The starting design was a nanobody modelled against an RNA-binding protein from Bacteroidota, possibly a single domain of it. Structures and binding effects alike are computed here, and none was measured.

Target: MYYYVLSDSVIVTMNILVSNLSANIIADDLVTLFSVYGSVSFAAIVRDKKSGRSKGRAFLEMPHDAQGEQAILALNHSLLDGMEMLVQEIIYKPGEFNN

Starting nanobody, numbered sequentially along the chain: EVQLLESGGGLVQPGGSLRLSCAASGRTSLIFATGWFRQAPGKGREFVATIIWESGSTYYGDSVKGRFTISRDNSKNTAYLQMNSLRAEDTAVYYCAASLVDRSTMSDERAYVYWGQGTQVTVSS

The predicted pose of the binder on its target:
Amino acid sequence: MYYYVLSDSVIVTMNILVSNLSANIIADDLVTLFSVYGSVSFAAIVRDKKSGRSKGRAFLEMPHDAQGEQAILALNHSLLDGMEMLVQEIIYKPGEFNN
Amino acid sequence: EVQLLESGGGLVQPGGSLRLSCAASGRTSLIFATGWFRQAPGKGREFVATIIWESGSTYYGDSVKGRFTISRDNSKNTAYLQMNSLRAEDTAVYYCAASLVDRSTMSDERAYVYWGQGTQVTVSS
Repeated sequence: MYYYVLSDSVIVTMNILVSNLSANIIADDLVTLFSVYGSVSFAAIVRDKKSGRSKGRAFLEMPHDAQGEQAILALNHSLLDGMEMLVQEIIYKPGEFNN
Repeated sequence: EVQLLESGGGLVQPGGSLRLSCAASGRTSLIFATGWFRQAPGKGREFVATIIWESGSTYYGDSVKGRFTISRDNSKNTAYLQMNSLRAEDTAVYYCAASLVDRSTMSDERAYVYWGQGTQVTVSS
């Protein structure tokens, strides 16, 4: 007999904006960094639609907000590839990632 | 990704010396620091040493200060751990690790996001 648990996995997803990234950074680098603090369900680099070039920003989702808070505390203002990475919680997914 | 490959482990007598190497490959330009951790049987992972690639600044665990020296060769993307005056308590698996970001505490293993497979160092007479 299989047991279904429909609501006991309450996800409190934290939306995270990362800014001031060097153009060399790819989404996998961010997954690697943030995964120290917990699960990462989504990560994408903001790219210019015309050129495909990085805009120095990325969006991540972490399904457990407490883990996201720890990631922000640890990584905000850290130096990544020579640039001070800025990490902040945001309320809504940026429109750049809806395309 | 960064891949780390340790070498140089082995069996050595007390008072002897051994040099470990950690060769990095892949996206190595992202490396901020390379460090060494060790784990003896039944114990947690212990910080040994780290070196900041850009500055050459070094940090050592208290149990190895004065006996171990960490260095790097940026042209080979390789870090080295020279271990002198070895003791039985230095017996452990030694892990190379890489950090992508500066952190206030480089002895914290959570600062390191890439890890090698480990190399065994055994100090026994």

The binder's CDR3 covered a largely hydrophobic patch. Leu100, Val101, Arg110, Val113 and Tyr114 shared the target's Thr32, Leu33, Val36, Tyr37, Ser78 and Leu80, while Asp102 and Arg103 made hydrogen bonds. From CDR1, Arg27 paired with target Asp29, and Leu30 rested against target Ile25 and Asp81.

## Positions 101 and 102

With isoleucine in place of Val101 and asparagine in place of Asp102, predicted affinity rose. Ile101 kept valine's contacts with target Leu33, Ser78 and Leu80, perhaps filling that space better. Asn102 only grazed target Leu79, giving up aspartate's backbone hydrogen bonds, so the contacts did not explain the gain. Both edits entered the working design.

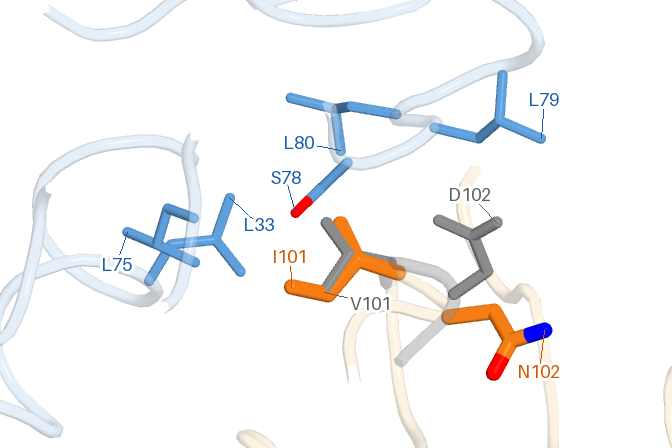
Ile101 and Asn102 near target Leu33, Leu79 and Leu80, with old side chains gray, new ones orange and target residues blue. Dashes in these pictures mark polar contacts in a single prediction; some don't hold up in repeat predictions, and the text doesn't count them.

## Positions 30 and 103

The variant bearing alanine in place of Leu30 and aspartate in place of Arg103 was predicted to bind far worse than the working design. It found no reliable placement. Arg103 had by then only brushed target Ala74, whereas Leu30 covered target Ile25 and Asp81, so the shortened leucine was a plausible cause.

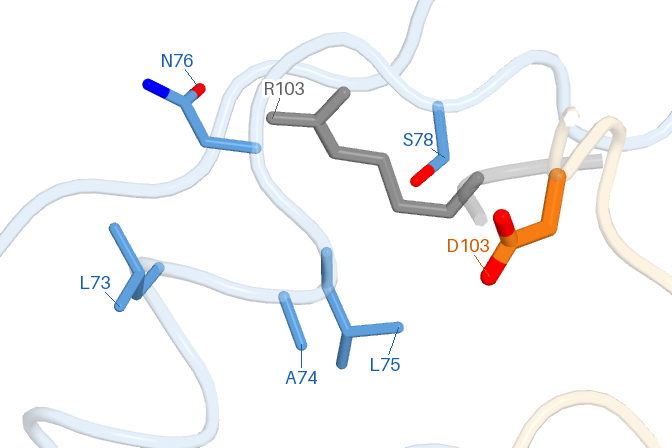
Asp103, overlaid on the earlier pose, near target Ala74 and Leu75.

## Positions 100 and 114

For tyrosine in place of Leu100 and arginine in place of Tyr114, the prediction was reduced binding. Tyr100 added target Thr32 to leucine's contact with Leu33, but Arg114 hardly reached Thr32, where the old ring had rested. The binder's Leu30 also left target Ile25, and new contacts elsewhere evidently did not compensate.

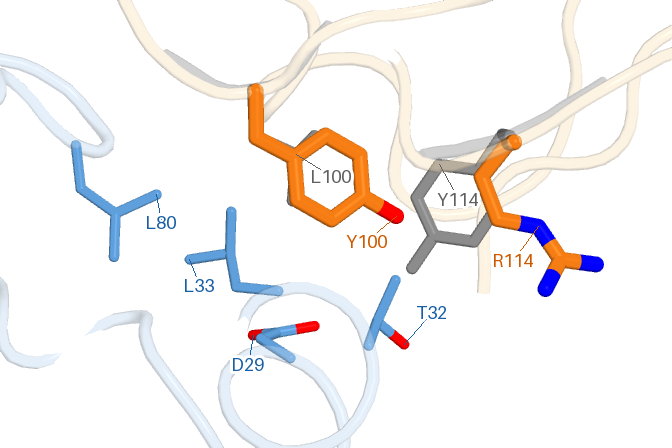
Tyr100 and Arg114 beside target Thr32 and Leu33.

## Positions 30 and 103 again

With tyrosine in place of Leu30 and alanine in place of Arg103, the binder was expected to bind far less tightly. No dependable pose emerged. The site at target Ile25 may have suited leucine better than either a small side chain or a ring, although position 103 had changed both times.

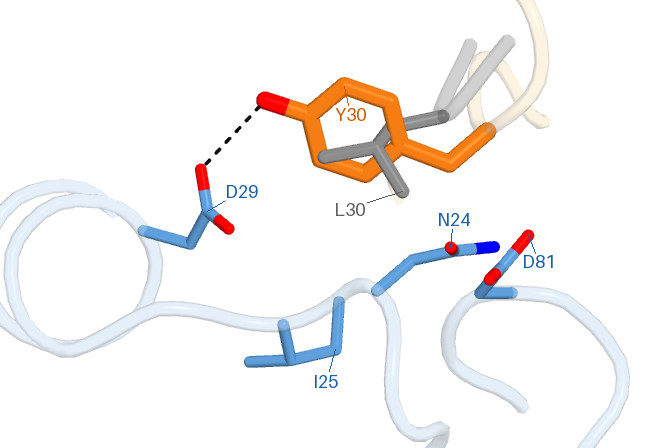
Tyr30 near target Ile25 and Asp81.

## Positions 103 and 108

According to the model, alanine in place of Arg103 and glycine in place of Asp108 increased binding. Neither new residue held a steady contact, but the binder's Arg110 gained a hydrogen bond to the backbone of target Val36 and regained packing on Tyr37. The loop may have settled differently. Both edits joined the working design, and this tolerance of Ala103 pointed to Tyr30 as the previous variant's likely problem.

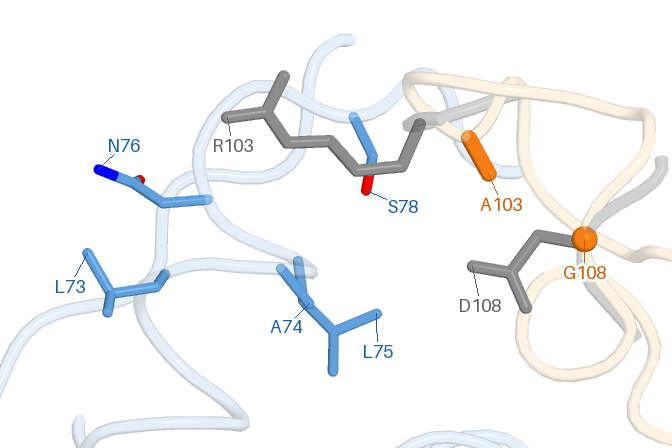
The Ala103 and Gly108 edits, with target Ala74, Leu75 and Asn76.

## Positions 30 and 100

With aspartate in place of Leu30 and arginine in place of Leu100, predicted affinity fell steeply. The complex could not be modelled with confidence. Both edits put charge where leucine had covered hydrophobic target residues, Ile25 and Leu33, and Asp30 may also have been repelled by target Asp81.

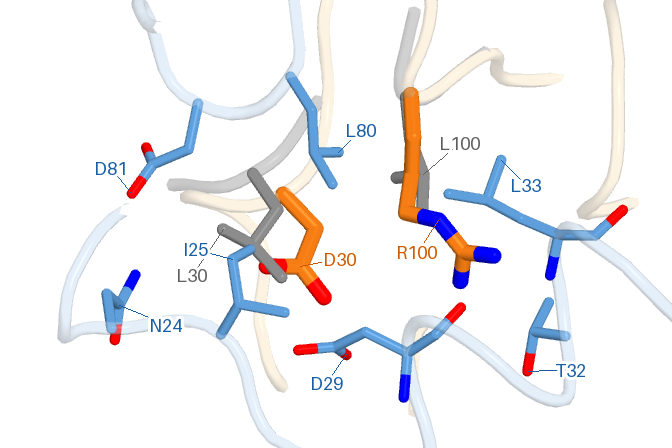
Asp30 and Arg100, overlaid on the earlier pose, near target Ile25, Leu33 and Asp81.

## Positions 27 and 114

The variant with methionine in place of Arg27 and asparagine in place of Tyr114 was predicted to bind much more weakly. Its placement was uncertain. Arg27 had supplied a salt bridge to target Asp29, a hydrogen bond to the Asn24 backbone and packing on Ile26. Methionine could offer only the packing, and Asn114 lacked the ring that had covered target Thr32.

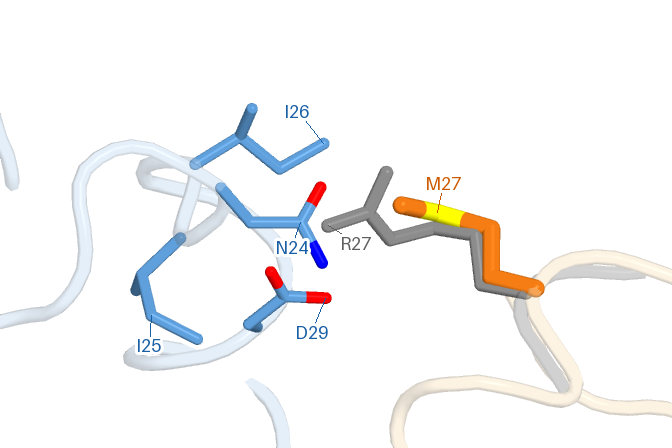
Met27, overlaid on the earlier pose, near target Asn24, Ile26 and Asp29.

## Positions 110 and 114

Lysine in place of Arg110 and tryptophan in place of Tyr114 were predicted to reduce binding. Lys110 still lay against target Val36 but lost the backbone hydrogen bond and the Tyr37 contact, suggesting that charge alone could not replace arginine's broad, flat tip. Trp114, despite its size, scarcely met target Thr32.

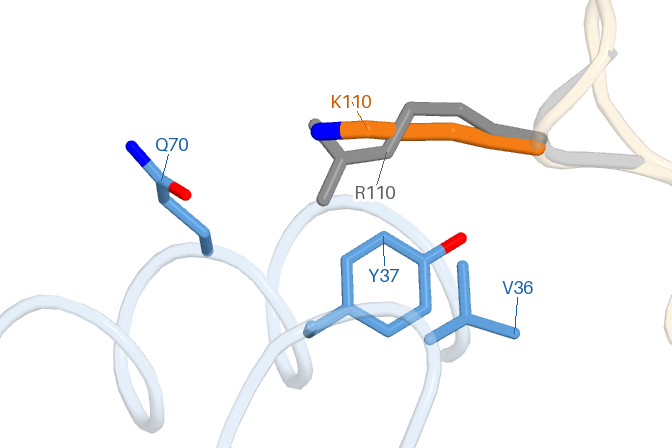
Lys110 beside target Val36 and Tyr37.

## Positions 102 and 114

With glycine in place of Asn102 and serine in place of Tyr114, much looser binding was expected. In the current working design, Asn102 both packed on target Leu79 and hydrogen-bonded to its backbone. Glycine made a main-chain bond without the packing. Ser114 lost target Thr32 and the binder's Leu100 left target Leu33, so the interface appeared thinner.

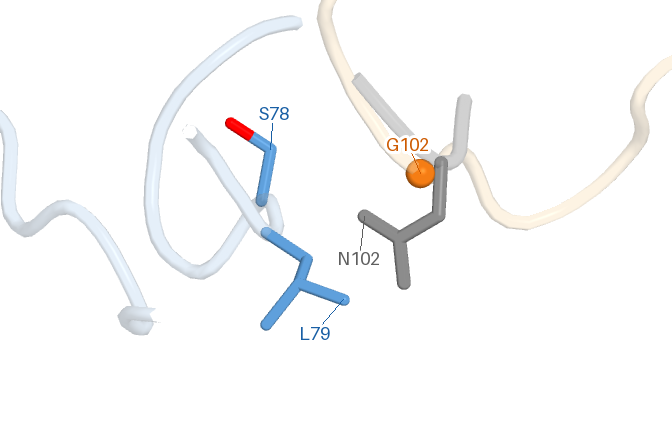
Gly102 beside target Ser78 and Leu79.

## Positions 29 and 100

In the model, glutamine in place of Ser29 and arginine in place of Leu100 greatly decreased binding. No convincing pose remained. Ser29 had only skimmed target Asn24 and Asp81. Both variants carrying Arg100 had now lost their pose, consistent with a cost for placing charge against target Leu33.

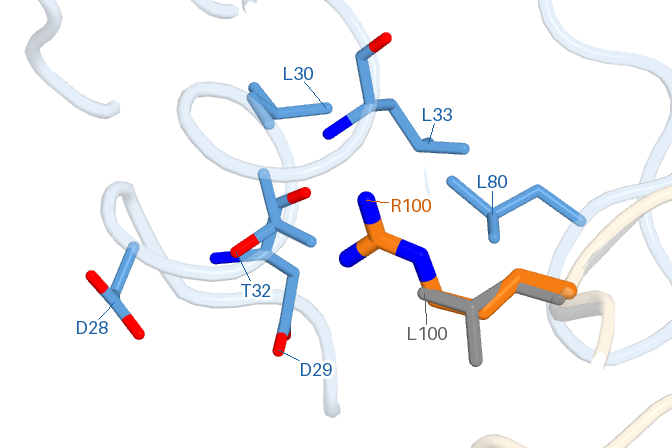
Arg100, overlaid on the earlier pose, near target Leu33 and Leu80.

## Positions 32 and 101

With tyrosine in place of both Phe32 and Ile101, predicted affinity held about steady. Tyr101 kept target Leu33 and Ser78, traded Leu80 for Leu75 and hydrogen-bonded to Tyr37. However, Tyr32 lost most of phenylalanine's contact with target Leu79, and the binder's Leu100 came off target Leu33. Gains and losses may have cancelled, and neither edit was kept.

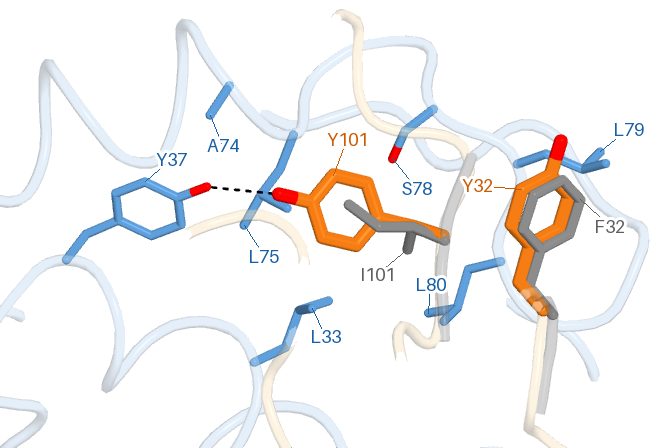
Tyr32 and Tyr101 with target Leu33, Tyr37, Leu75 and Leu79.

## Positions 100 and 113

The binder bearing methionine in place of Leu100 and leucine in place of Val113 was predicted to bind far worse. It had no trustworthy pose. Both original residues had touched target Leu33, and Val113 also met Thr32. Since the replacements were hydrophobic too, shape probably mattered against this helix.

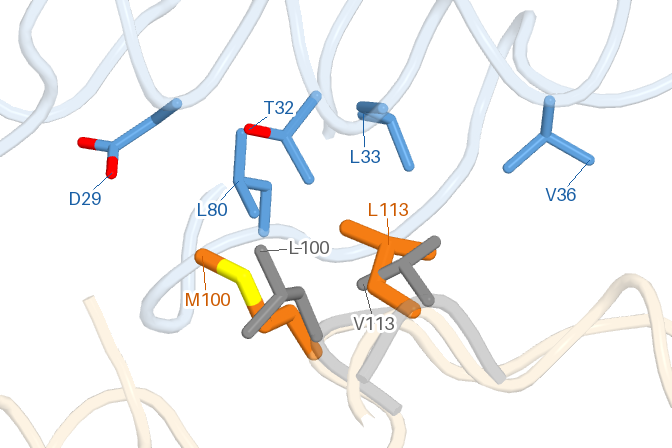
Met100 and Leu113 near target Thr32, Leu33 and Val36.

## Positions 100 and 102

For isoleucine in place of Leu100 and valine in place of Asn102, the prediction was sharply reduced binding. Ile100 kept target Leu33 and added Leu80, while Val102 packed on target Leu79 with a main-chain hydrogen bond. The binder's Ile101 lost target Ser78, but these modest shifts did not account for so large a drop.

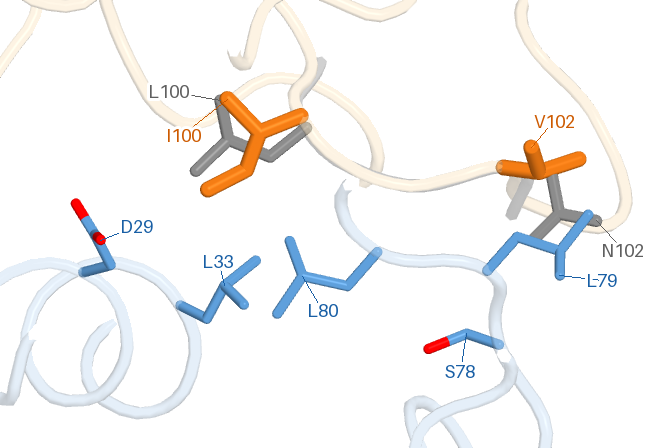
Ile100 and Val102 beside target Leu33, Leu79 and Leu80.

## Positions 102 and 110

With aspartate in place of Asn102 and isoleucine in place of Arg110, far weaker binding was expected. The pose became unreliable. Aspartate had bonded to target Leu79 in the starting design, which made Ile110 the stronger suspect, since its side chain could not reproduce arginine's hydrogen bond to target Val36.

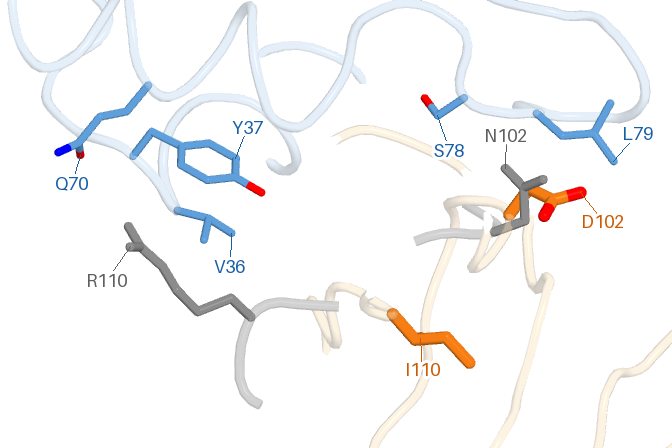
Asp102 and Ile110, overlaid on the earlier pose, near target Val36, Tyr37 and Leu79.

## Positions 102 and 105

According to the model, tyrosine in place of Asn102 and aspartate in place of Thr105 greatly decreased binding. Tyr102 only brushed target Ser78 and Leu79, losing the backbone hydrogen bond, perhaps because the ring fitted poorly beside that strand. Position 105 made no steady contact before or after, though an indirect effect remained possible.

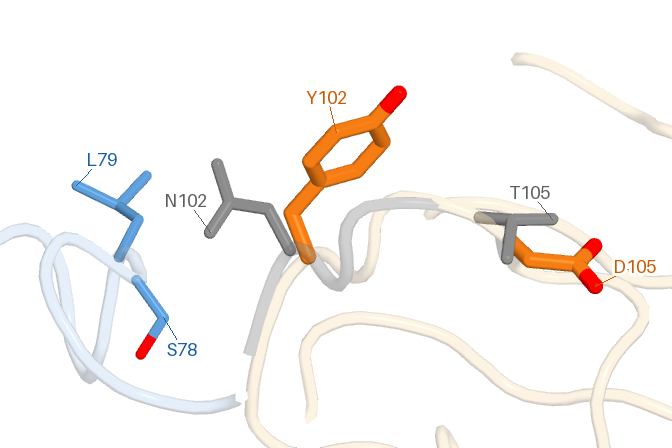
The Tyr102 and Asp105 edits, with target Ser78 and Leu79.

## Positions 101 and 110

With phenylalanine in place of both Ile101 and Arg110, predicted affinity fell substantially. Like tyrosine before it, Phe101 traded target Leu80 for Leu75, and the binder's Leu100 left target Leu33, but this ring had no hydroxyl to offer target Tyr37. Phe110 kept only packing on target Val36, so neither position engaged Tyr37.

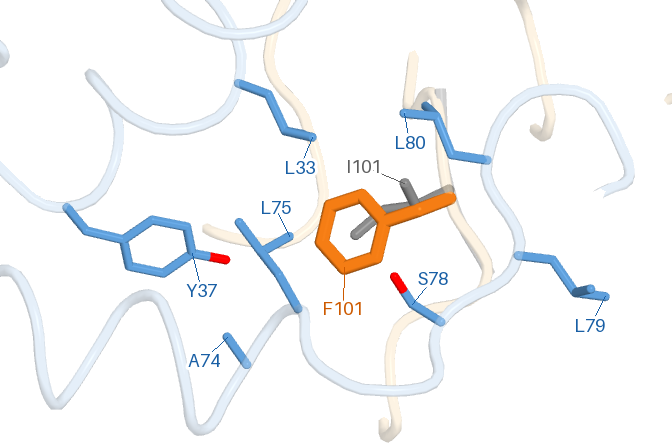
Phe101 among target Leu33, Tyr37, Leu75 and Ser78.

## Positions 29 and 100 again

The variant with isoleucine in place of Ser29 and tryptophan in place of Leu100 was predicted to bind much worse. Ile29 just grazed target Asp81. Trp100 spread beyond target Leu33 to Asp29, Thr32 and Leu80, but the binder's Arg27 lost target Ile26 and its Val113 lost target Thr32. The large ring may have displaced its neighbours.

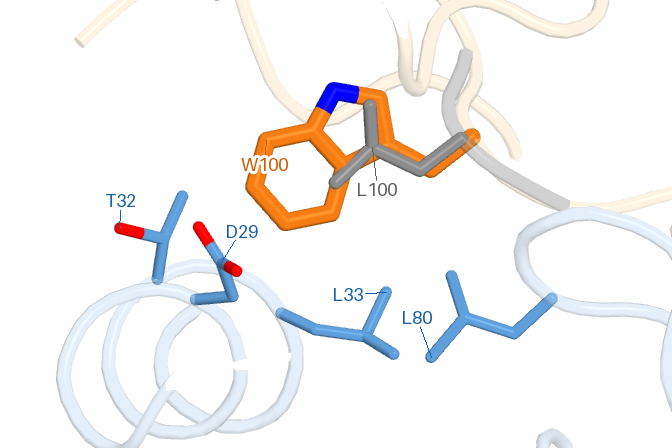
Trp100 against target Asp29, Thr32, Leu33 and Leu80.

## Positions 27 and 114 again

Lysine in place of Arg27 and phenylalanine in place of Tyr114 were predicted to reduce binding greatly. Lys27 preserved the salt bridge to target Asp29 and the bond to Asn24 but lost packing on Ile26. Phe114 still covered target Thr32. That lost packing or the missing hydroxyl may have mattered, though the contacts left the size of the drop unexplained.

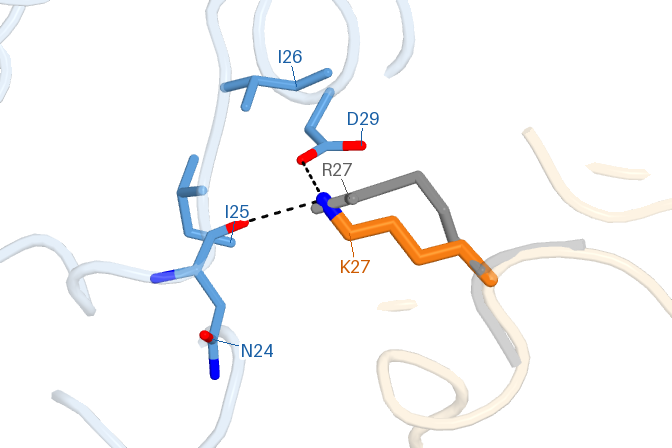
Lys27 near target Asn24, Ile26 and Asp29.

## The resulting design

The best design carried Ile101, Asn102, Ala103 and Gly108. It was predicted to bind far better than the start, with moderate confidence in the modelled interface.

Final sequence: EVQLLESGGGLVQPGGSLRLSCAASGRTSLIFATGWFRQAPGKGREFVATIIWESGSTYYGDSVKGRFTISRDNSKNTAYLQMNSLRAEDTAVYYCAASLINASTMSGERAYVYWGQGTQVTVSS

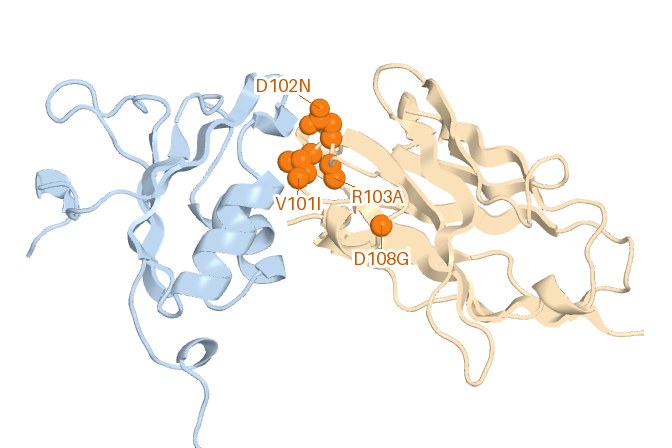
The final complex, with the target pale blue, the binder pale orange and side chains that differ from the start as orange spheres.

Because every variant paired two edits, single-position preferences remain inferences. The predictions favored aliphatic side chains over target Leu33: leucine at binder position 100, isoleucine at 101 and valine at 113. Tyrosine at 101 appeared tolerable. Around this core they favored Leu30 against target Ile25, Phe32 against target Leu79 and Tyr114 against target Thr32.

For the polar contacts, they favored Asn102 at the target's Leu79 backbone, Arg27 at its Asp29 and Asn24, and Arg110 at its Val36 and Tyr37. Small residues at binder positions 103 and 108 suited the model without steadily touching the target. The predictions argued against charge at 30 or 100, bulky rings at 30, 100 or 102, and replacing either contact arginine or Tyr114, even with a close chemical relative.